The target was a bacterial rhodanese domain-containing protein.

Target sequence: MRSILDAKTPVAVVDARTAQYDDGKRISGAISLPADSSTEAIEKALPDKNQLVVTYCSNLKCPASKILSEKLIEMGYKNVLKYPDGLEGWLQAGQPAAEASKPM

Starting nanobody, numbered sequentially along the chain: QVQLQESGGGLVQAGGSLRLSCAASGSISSIDFMGWYRQAPGKQREFVAISIFDETREAGSVKGRFTISRDNAKNTVYLQMNSLEPEDTAVYYCNVYWGGIHYWGQGTQVTVSA

Backbone model:
Amino acid sequence: MRSILDAKTPVAVVDARTAQYDDGKRISGAISLPADSSTEAIEKALPDKNQLVVTYCSNLKCPASKILSEKLIEMGYKNVLKYPDGLEGWLQAGQPAAEASKPM
Amino acid sequence: QVQLQESGGGLVQAGGSLRLSCAASGSISSIDFMGWYRQAPGKQREFVAISIFDETREAGSVKGRFTISRDNAKNTVYLQMNSLEPEDTAVYYCNVYWGGIHYWGQGTQVTVSA
Repeated sequence: MRSILDAKTPVAVVDARTAQYDDGKRISGAISLPADSSTEAIEKALPDKNQLVVTYCSNLKCPASKILSEKLIEMGYKNVLKYPDGLEGWLQAGQPAAEASKPM
Repeated sequence: QVQLQESGGGLVQAGGSLRLSCAASGSISSIDFMGWYRQAPGKQREFVAISIFDETREAGSVKGRFTISRDNAKNTVYLQMNSLEPEDTAVYYCNVYWGGIHYWGQGTQVTVSA
């Protein structure tokens, strides 16, 4: 089974932060798909409209996740959810993060 | 390492109900992404329901009939399946997304007879 087959990913976790808010930290396994992406870029990243997609951004105050989710729904994506607590919530839940870039 | 143990599948007549359970174990903290998928013979695996923190979503094809819930203290997710139809016949898989990795159960067979 090839690891790059998007149609077989059980959930696509996408980071909706635009460049000015993307600090380089990311939910493990997520991809960058900024809320201001073109429809062409979105379709390239998420070619299957039936793919379950979860959008997130930094935290509860960040609007980018909602903006992207609404755009995905308008584009015909059938299964779109938001993760409102965002990267903060993921880290607070004790999930392993890729924090090997600059310890100490 | 996450290990998943599914239970609750079986044979049921149309209109009946089943409750699936999936318990997650291993060297893990809390799990925020837990869900159910199914695969019928000759079809692609499809989304059924997911629980993400306080949020839940059921697929349109099962909405109103299936309800996902979970017990965070036990790292266990449930799928209550009501008003079952023969088209719901499939192998049902539990999925956990933890640490950027998708973990799958072995699957439990649900068969709905007319």

Every structure, and every gain, loss or lack of change described here, was computed rather than measured.

## Mutant 1: position 33

The first mutation was phenylalanine 33 to tyrosine in the binder's CDR1, where the ring lay against target Val13, Val54 and Trp90. The mutant scored far below the starting design and could not be placed reliably. That hydrophobic patch probably had no good way to accommodate a hydroxyl.

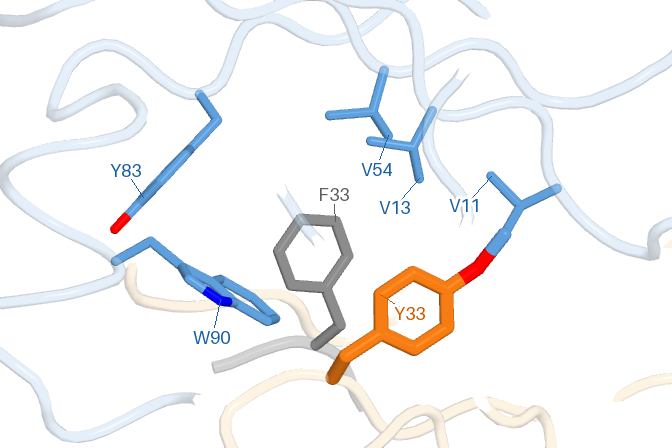
Phenylalanine 33 to tyrosine, with the old side chain gray, the new one orange, and target residues including Val13, Val54 and Trp90 blue. In every panel, a dashed line is a polar contact in that particular model; the description keeps to bonds found in a majority of the models.

## Mutant 2: position 53

In CDR2, phenylalanine 53 to glutamine replaced a ring resting on target Tyr83 and Asp85. Predicted binding was greatly improved, and this became the incumbent. Glutamine kept both contacts and hydrogen-bonded to the backbone and side chain of Asp85, suggesting that this loop preferred a polar partner. Elsewhere, binder Ser29, Asp32 and Ile50 gained contacts.

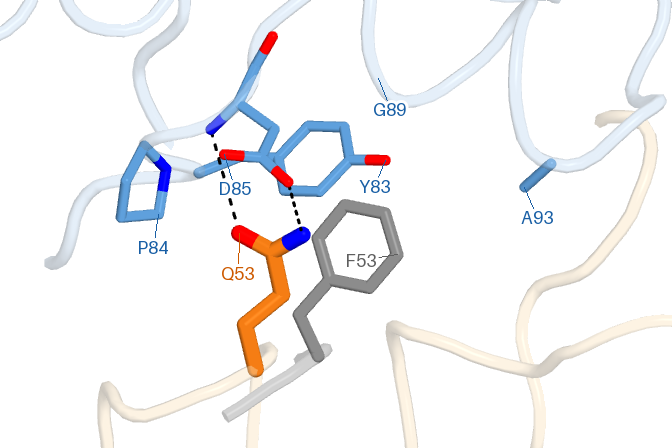
Phenylalanine 53 to glutamine, beside target Tyr83, Pro84 and Asp85.

## Mutant 3: position 50

Isoleucine 50 to arginine changed a CDR2 residue packed against target Leu52 and Leu81. The predicted effect was strongly negative. Arginine still reached both leucines, so the likely cost was holding a charge against a greasy surface.

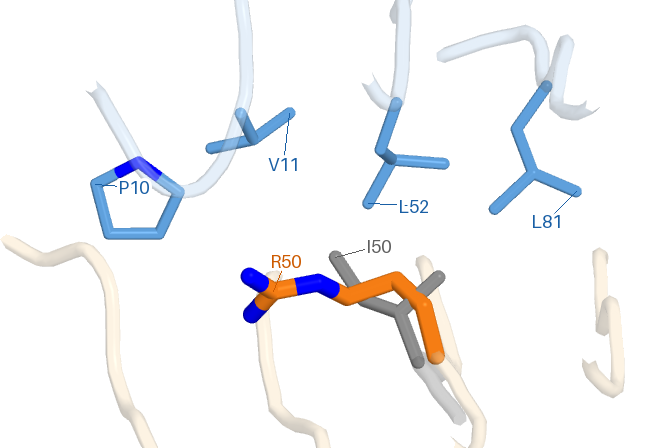
Isoleucine 50 to arginine, near target Leu52 and Leu81.

## Mutant 4: position 29

Serine 29 to leucine replaced a CDR1 residue hydrogen-bonded to the backbone of target Ala93. Predicted binding was essentially unchanged, and serine stayed. Leucine leaned on the same alanine, perhaps making up in packing for the lost bond.

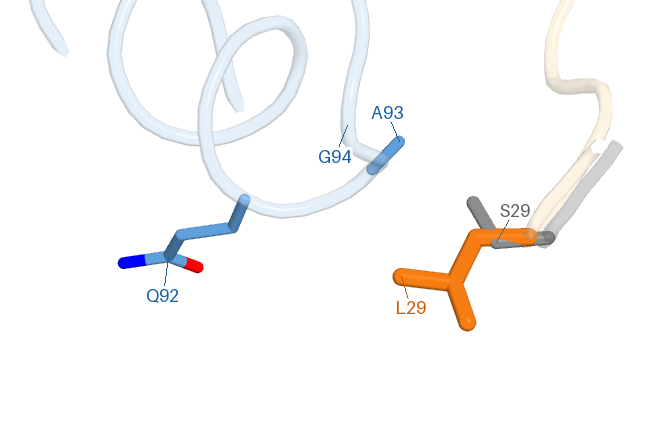
Serine 29 to leucine, beside target Gln92, Ala93 and Gly94.

## Mutant 5: positions 30, 33, 50 and 52

This mutant combined serine 30 to arginine, phenylalanine 33 to aspartate, isoleucine 50 to phenylalanine and isoleucine 52 to threonine. The serine had grazed target Ala93, while the others together covered target Leu52, Val54, Leu81, Tyr83 and Trp90. It was expected to be a much weaker binder, and no convincing pose emerged. Polar groups in the hydrophobic center were a plausible cause, though no mutation could be singled out.

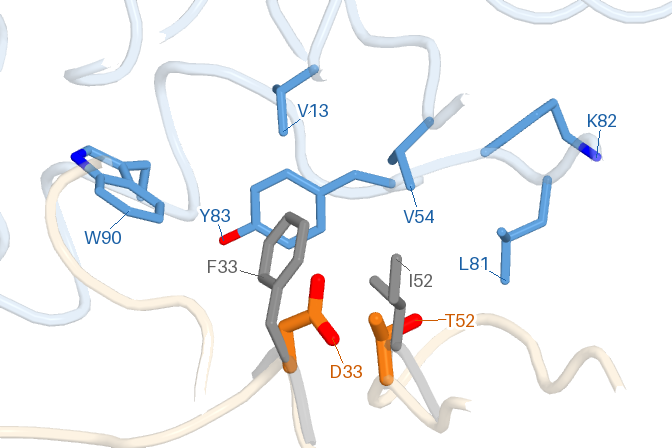
Phenylalanine 33 to aspartate and isoleucine 52 to threonine, laid onto the earlier pose near target Val54, Tyr83 and Trp90.

## Mutant 6: position 33

Phenylalanine 33 to isoleucine removed the ring that, in the incumbent, met target Val54, Tyr83 and Trp90. This was computed to be highly unfavorable. Isoleucine only brushed Trp90, so hydrophobicity apparently could not substitute for the ring's reach and flat face.

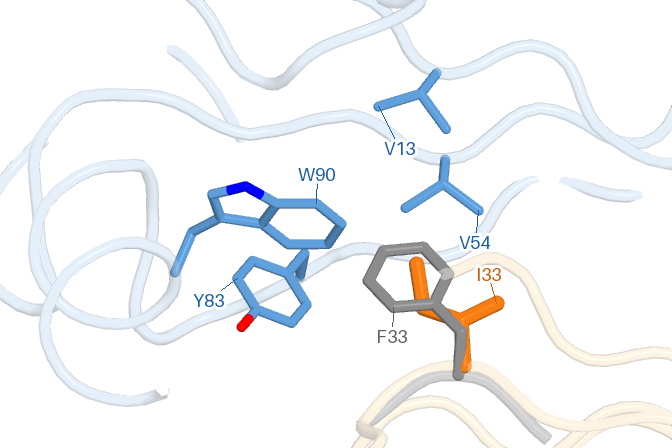
Phenylalanine 33 to isoleucine, among target Val13, Val54, Tyr83 and Trp90.

## Mutant 7: position 55

Glutamate 55 to leucine altered a CDR2 residue that formed a salt bridge with target Lys82 and touched target Pro84. Predicted binding was sharply reduced. Leucine settled on target Tyr83 instead, and although binder Phe33 and Gln53 gained contacts, binder Ser29 and Asp32 lost their hydrogen bonds. This rearrangement may have mattered more than the missing charge.

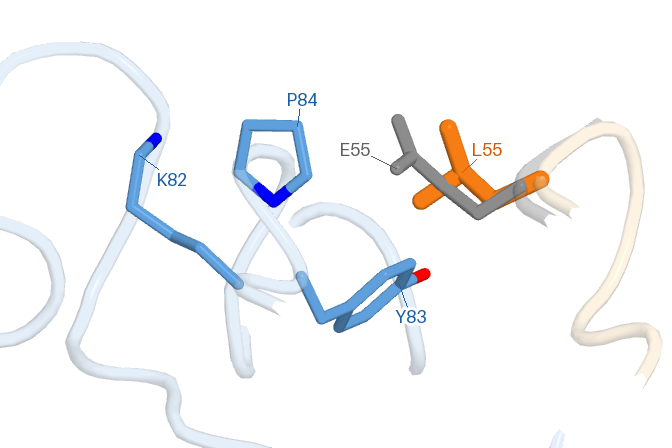
Glutamate 55 to leucine near target Lys82, Tyr83 and Pro84, with the old binder laid onto the new pose.

## Mutant 8: position 52

Isoleucine 52 to valine shortened a CDR2 side chain seated on target Val54, Leu81 and Tyr83. The mutant scored above the incumbent and replaced it, carrying Val52 forward with Gln53. Valine touched the same residues, so the contacts did not explain the gain; the smaller side chain may have fitted more easily.

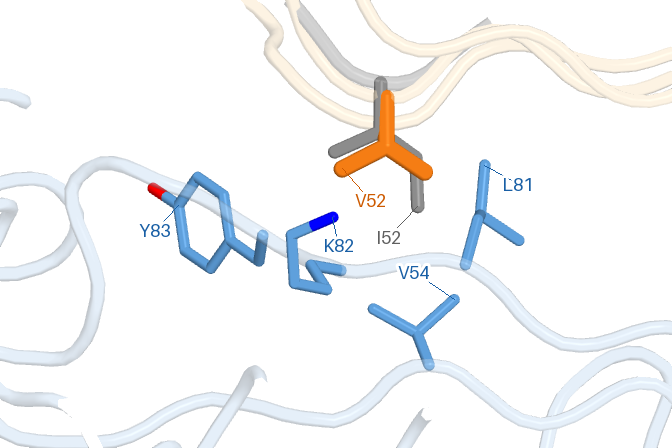
Isoleucine 52 to valine, near target Val54, Leu81 and Tyr83.

## Mutant 9: position 57

Arginine 57 to methionine changed a CDR2 residue that lay along target Asn79 and Leu81 and hydrogen-bonded to the backbone of target Lys78. The predicted effect was neutral, so arginine remained. Methionine kept the packing without the bond, suggesting that a long nonpolar stem did much of the work.

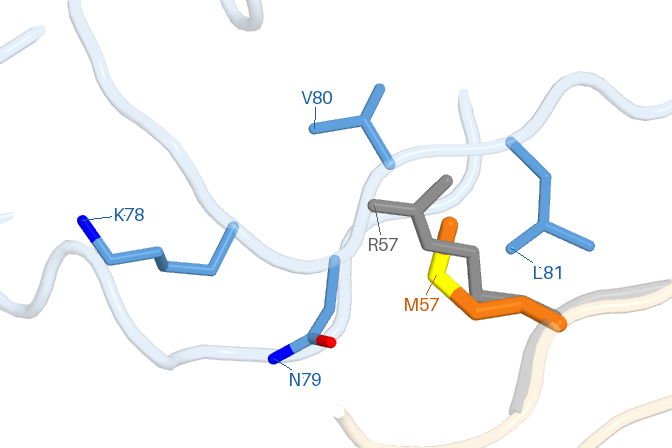
Arginine 57 to methionine, alongside target Lys78, Asn79 and Leu81.

## Mutant 10: position 55

Glutamate 55 to histidine replaced the salt-bridge partner of target Lys82, a side chain also touching target Leu81 and Pro84. The mutant scored about level with the incumbent and was not kept. Histidine packed against Lys82 and Pro84, so the salt bridge seemed dispensable when a polar residue held the same place.

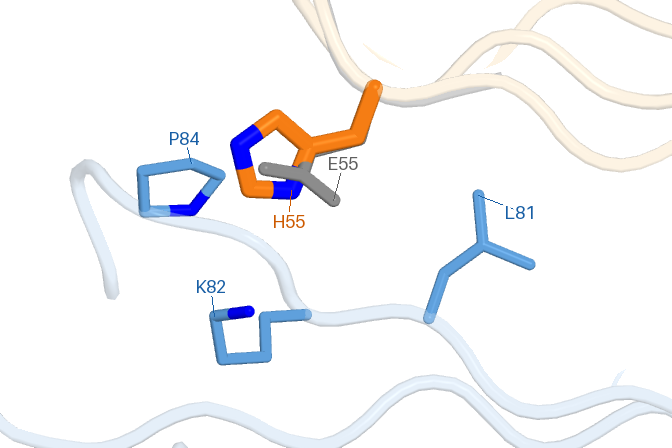
Glutamate 55 to histidine, beside target Leu81, Lys82 and Pro84.

## Mutant 11: positions 29, 30, 50 and 53

Serine 29 to asparagine and serine 30 to proline came with isoleucine 50 to glutamate and glutamine 53 to phenylalanine. On the target, the serines had met Ala93, the isoleucine Leu52 and Leu81, and the glutamine Tyr83 and Asp85. Predicted binding was greatly reduced, with no dependable pose. A charge facing the leucines and the loss of glutamine's hydrogen bonds could both have contributed.

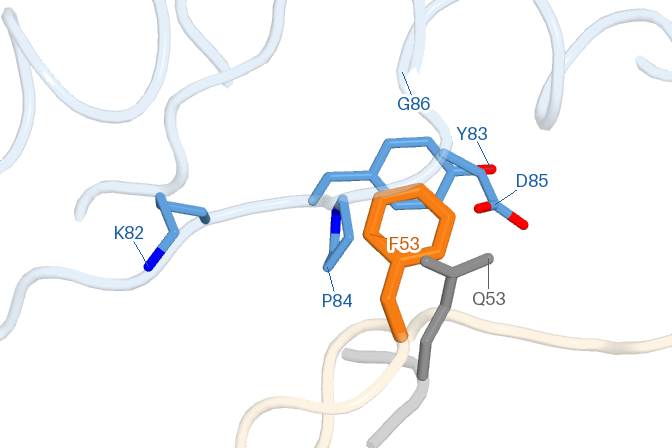
Glutamine 53 to phenylalanine, laid onto the earlier pose near target Tyr83, Pro84 and Asp85.

## Mutant 12: positions 32, 50, 55 and 56

Here the mutations were aspartate 32 to tryptophan, isoleucine 50 to valine, glutamate 55 to leucine and threonine 56 to serine. On the target, the aspartate had hydrogen-bonded to Tyr83, the isoleucine had covered Leu52 and Leu81, the glutamate had paired with Lys82, and the threonine had skimmed Leu81. The combination was computed to be unfavorable. The pose shifted, with the tryptophan spreading over target Val13, Ile27, Tyr83 and Trp90 while binder Phe33 left target Val54 and Tyr83. The new packing may have displaced better contacts.

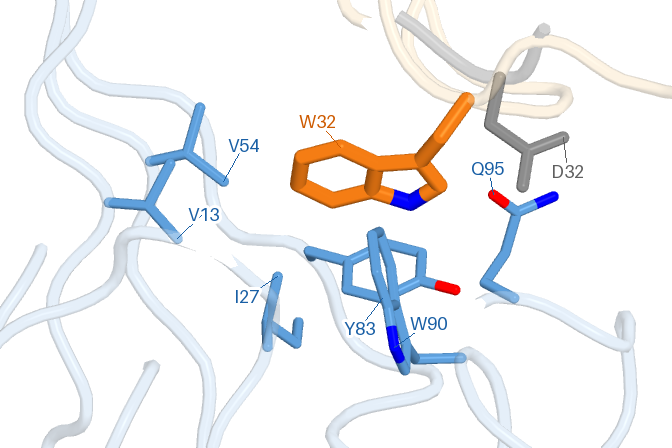
Aspartate 32 to tryptophan near target Val13, Ile27, Tyr83 and Trp90, with the old binder laid onto the new pose.

## Mutant 13: positions 33, 50, 56 and 97

Phenylalanine 33 to tryptophan was joined by isoleucine 50 to valine, threonine 56 to serine and, in CDR3, tyrosine 97 to phenylalanine. The first three had faced the target surface around Val54 and Leu81; the tyrosine had touched target Val13 and Trp90 and bonded to the backbone of target Ser28. Predicted binding was about the same, and the incumbent stood. Tryptophan kept the old ring's partners and added Val13, but the bond to Ser28 disappeared and binder Asp32 lost target Tyr83. Gains and losses may have cancelled.

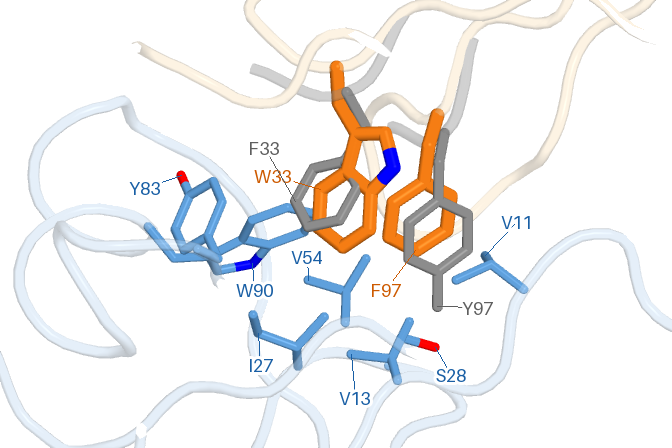
Phenylalanine 33 to tryptophan and tyrosine 97 to phenylalanine, among target Val13, Ile27, Tyr83 and Trp90.

## Mutant 14: position 32

Aspartate 32 to glycine removed a CDR1 side chain that packed against and hydrogen-bonded to target Tyr83. The result was expected to be a weaker binder. Glycine made no lasting contact, which probably explained the loss, and it may also have loosened the loop.

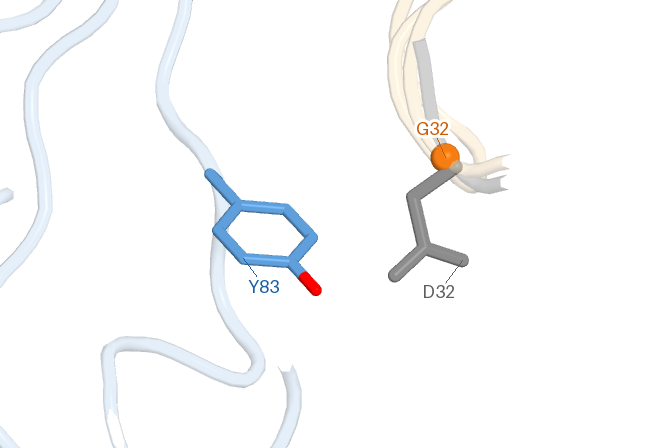
Aspartate 32 to glycine, beside target Tyr83.

## Mutant 15: position 97

Tyrosine 97 to leucine took away the side chain that touched target Val13 and Trp90 and bonded to target Ser28. Predicted binding hardly moved, and tyrosine was retained. Leucine made only glancing contacts, suggesting that the ring and its hydrogen bond brought little net benefit.

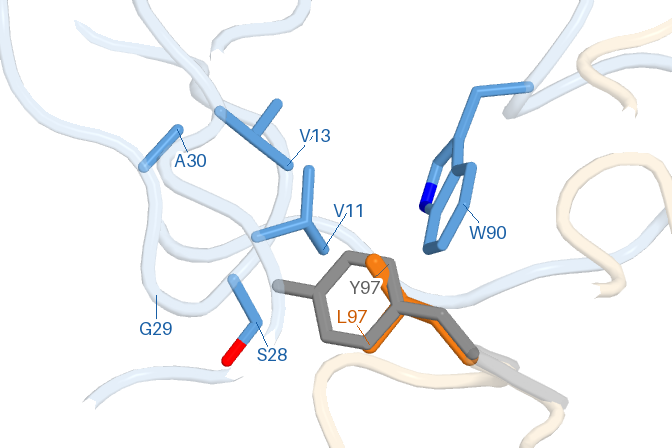
Tyrosine 97 to leucine, near target Val13, Ser28 and Trp90.

## Mutant 16: positions 32, 33, 57 and 99

This mutant carried aspartate 32 to proline, phenylalanine 33 to alanine, arginine 57 to lysine and glycine 99 to glutamine. The first two had shared target Tyr83, the arginine had bonded to target Lys78, and the glycine's backbone to target Gln95. It scored below the incumbent. Proline found target Trp90 and glutamine engaged target Gly94 through Pro96, but alanine had no stable contact and lysine lost the Lys78 bond. The additions apparently could not offset the combined losses.

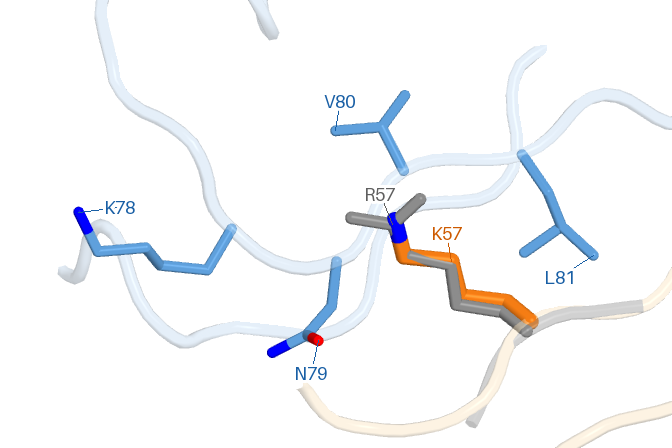
Arginine 57 to lysine, alongside target Lys78, Asn79 and Leu81.

## Mutant 17: position 53

Glutamine 53 to phenylalanine restored the original ring in place of the amide bonded to target Asp85. The predicted effect was large and negative. The ring still packed against target Tyr83 and Asp85 but made no hydrogen bonds, reinforcing the inference that those bonds were glutamine's advantage.

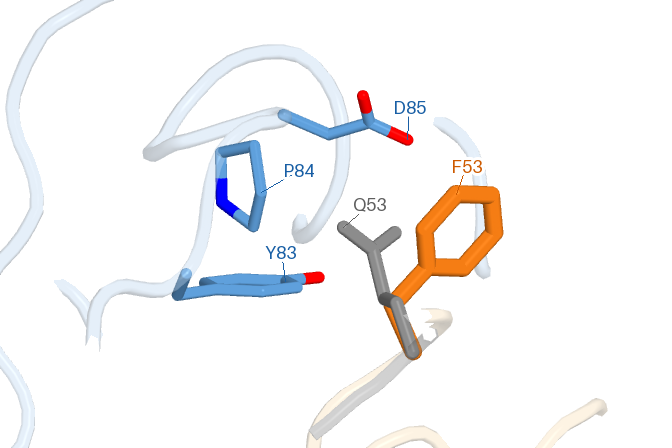
Glutamine 53 to phenylalanine, beside target Tyr83, Pro84 and Asp85.

## Mutant 18: positions 30, 54, 97 and 99

Serine 30 to isoleucine, aspartate 54 to tyrosine, tyrosine 97 to leucine and glycine 99 to aspartate were made together. The serine had grazed target Ala93, the aspartate had lacked a steady partner, and the tyrosine and glycine had bonded to target Ser28 and Gln95, respectively. Predicted binding was improved, and all four were kept. Binder Tyr54 now lay on target Pro84, Leu97 on target Trp90, and Asp99 on target Pro96 with its backbone bond intact; binder Ile30 made no persistent contact. Since Leu97 alone had been neutral, the new packing on the prolines was a plausible, though unisolated, source of the gain.

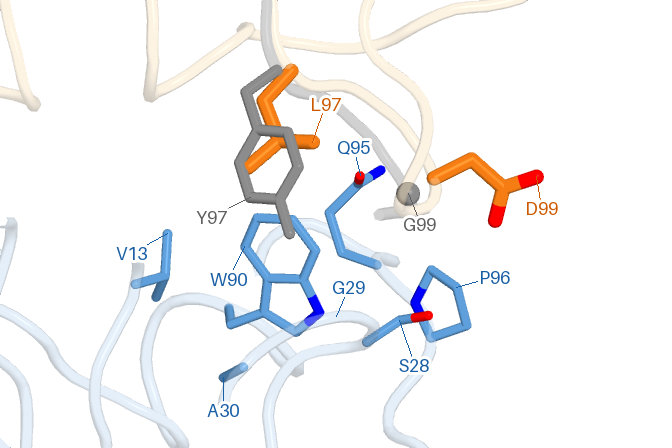
Tyrosine 97 to leucine and glycine 99 to aspartate, near target Trp90, Gln95 and Pro96.

## What the predictions favored

Mutant 18 was the best design overall and scored far above the start, carrying Ile30, Val52, Gln53, Tyr54, Leu97 and Asp99 in a confidently modelled complex.

Final sequence: QVQLQESGGGLVQAGGSLRLSCAASGSISIIDFMGWYRQAPGKQREFVAISVQYETREAGSVKGRFTISRDNAKNTVYLQMNSLEPEDTAVYYCNVLWDGIHYWGQGTQVTVSA

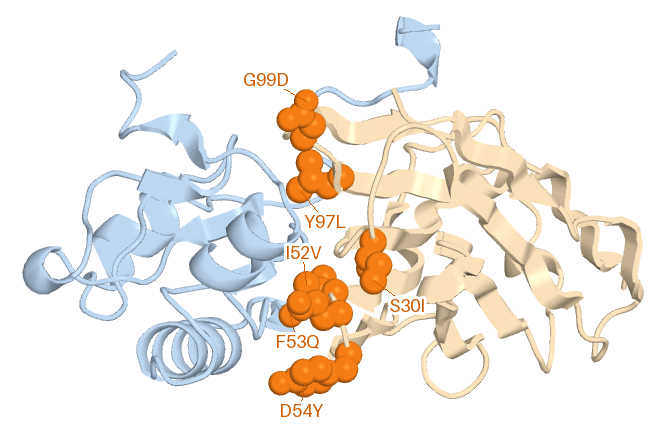
The final complex, with the target pale blue, the binder pale orange, and side chains that differ from the start as orange spheres.

The predictions favored a hydrophobic center with well-placed polar neighbors. In the binder, that meant phenylalanine at 33 against target Val13, Val54, Tyr83 and Trp90, with tryptophan tolerated in one combination, and aliphatic residues at 50 and 52, preferably valine at 52. Around these they favored Gln53 bonding to target Asp85, Asp32 bonding to target Tyr83, and glutamate or histidine at 55 beside target Lys82. The binder's framework residues Tyr37, Phe47 and Trp104 also made contact but were never varied.

Binder positions 29, 57 and 97 were more forgiving, and packing from 54 and 99 onto the target's prolines may have helped. The predictions argued against a charge at 50, a hydroxyl or loss of the ring at 33, glycine at 32, phenylalanine at 53 and leucine at 55.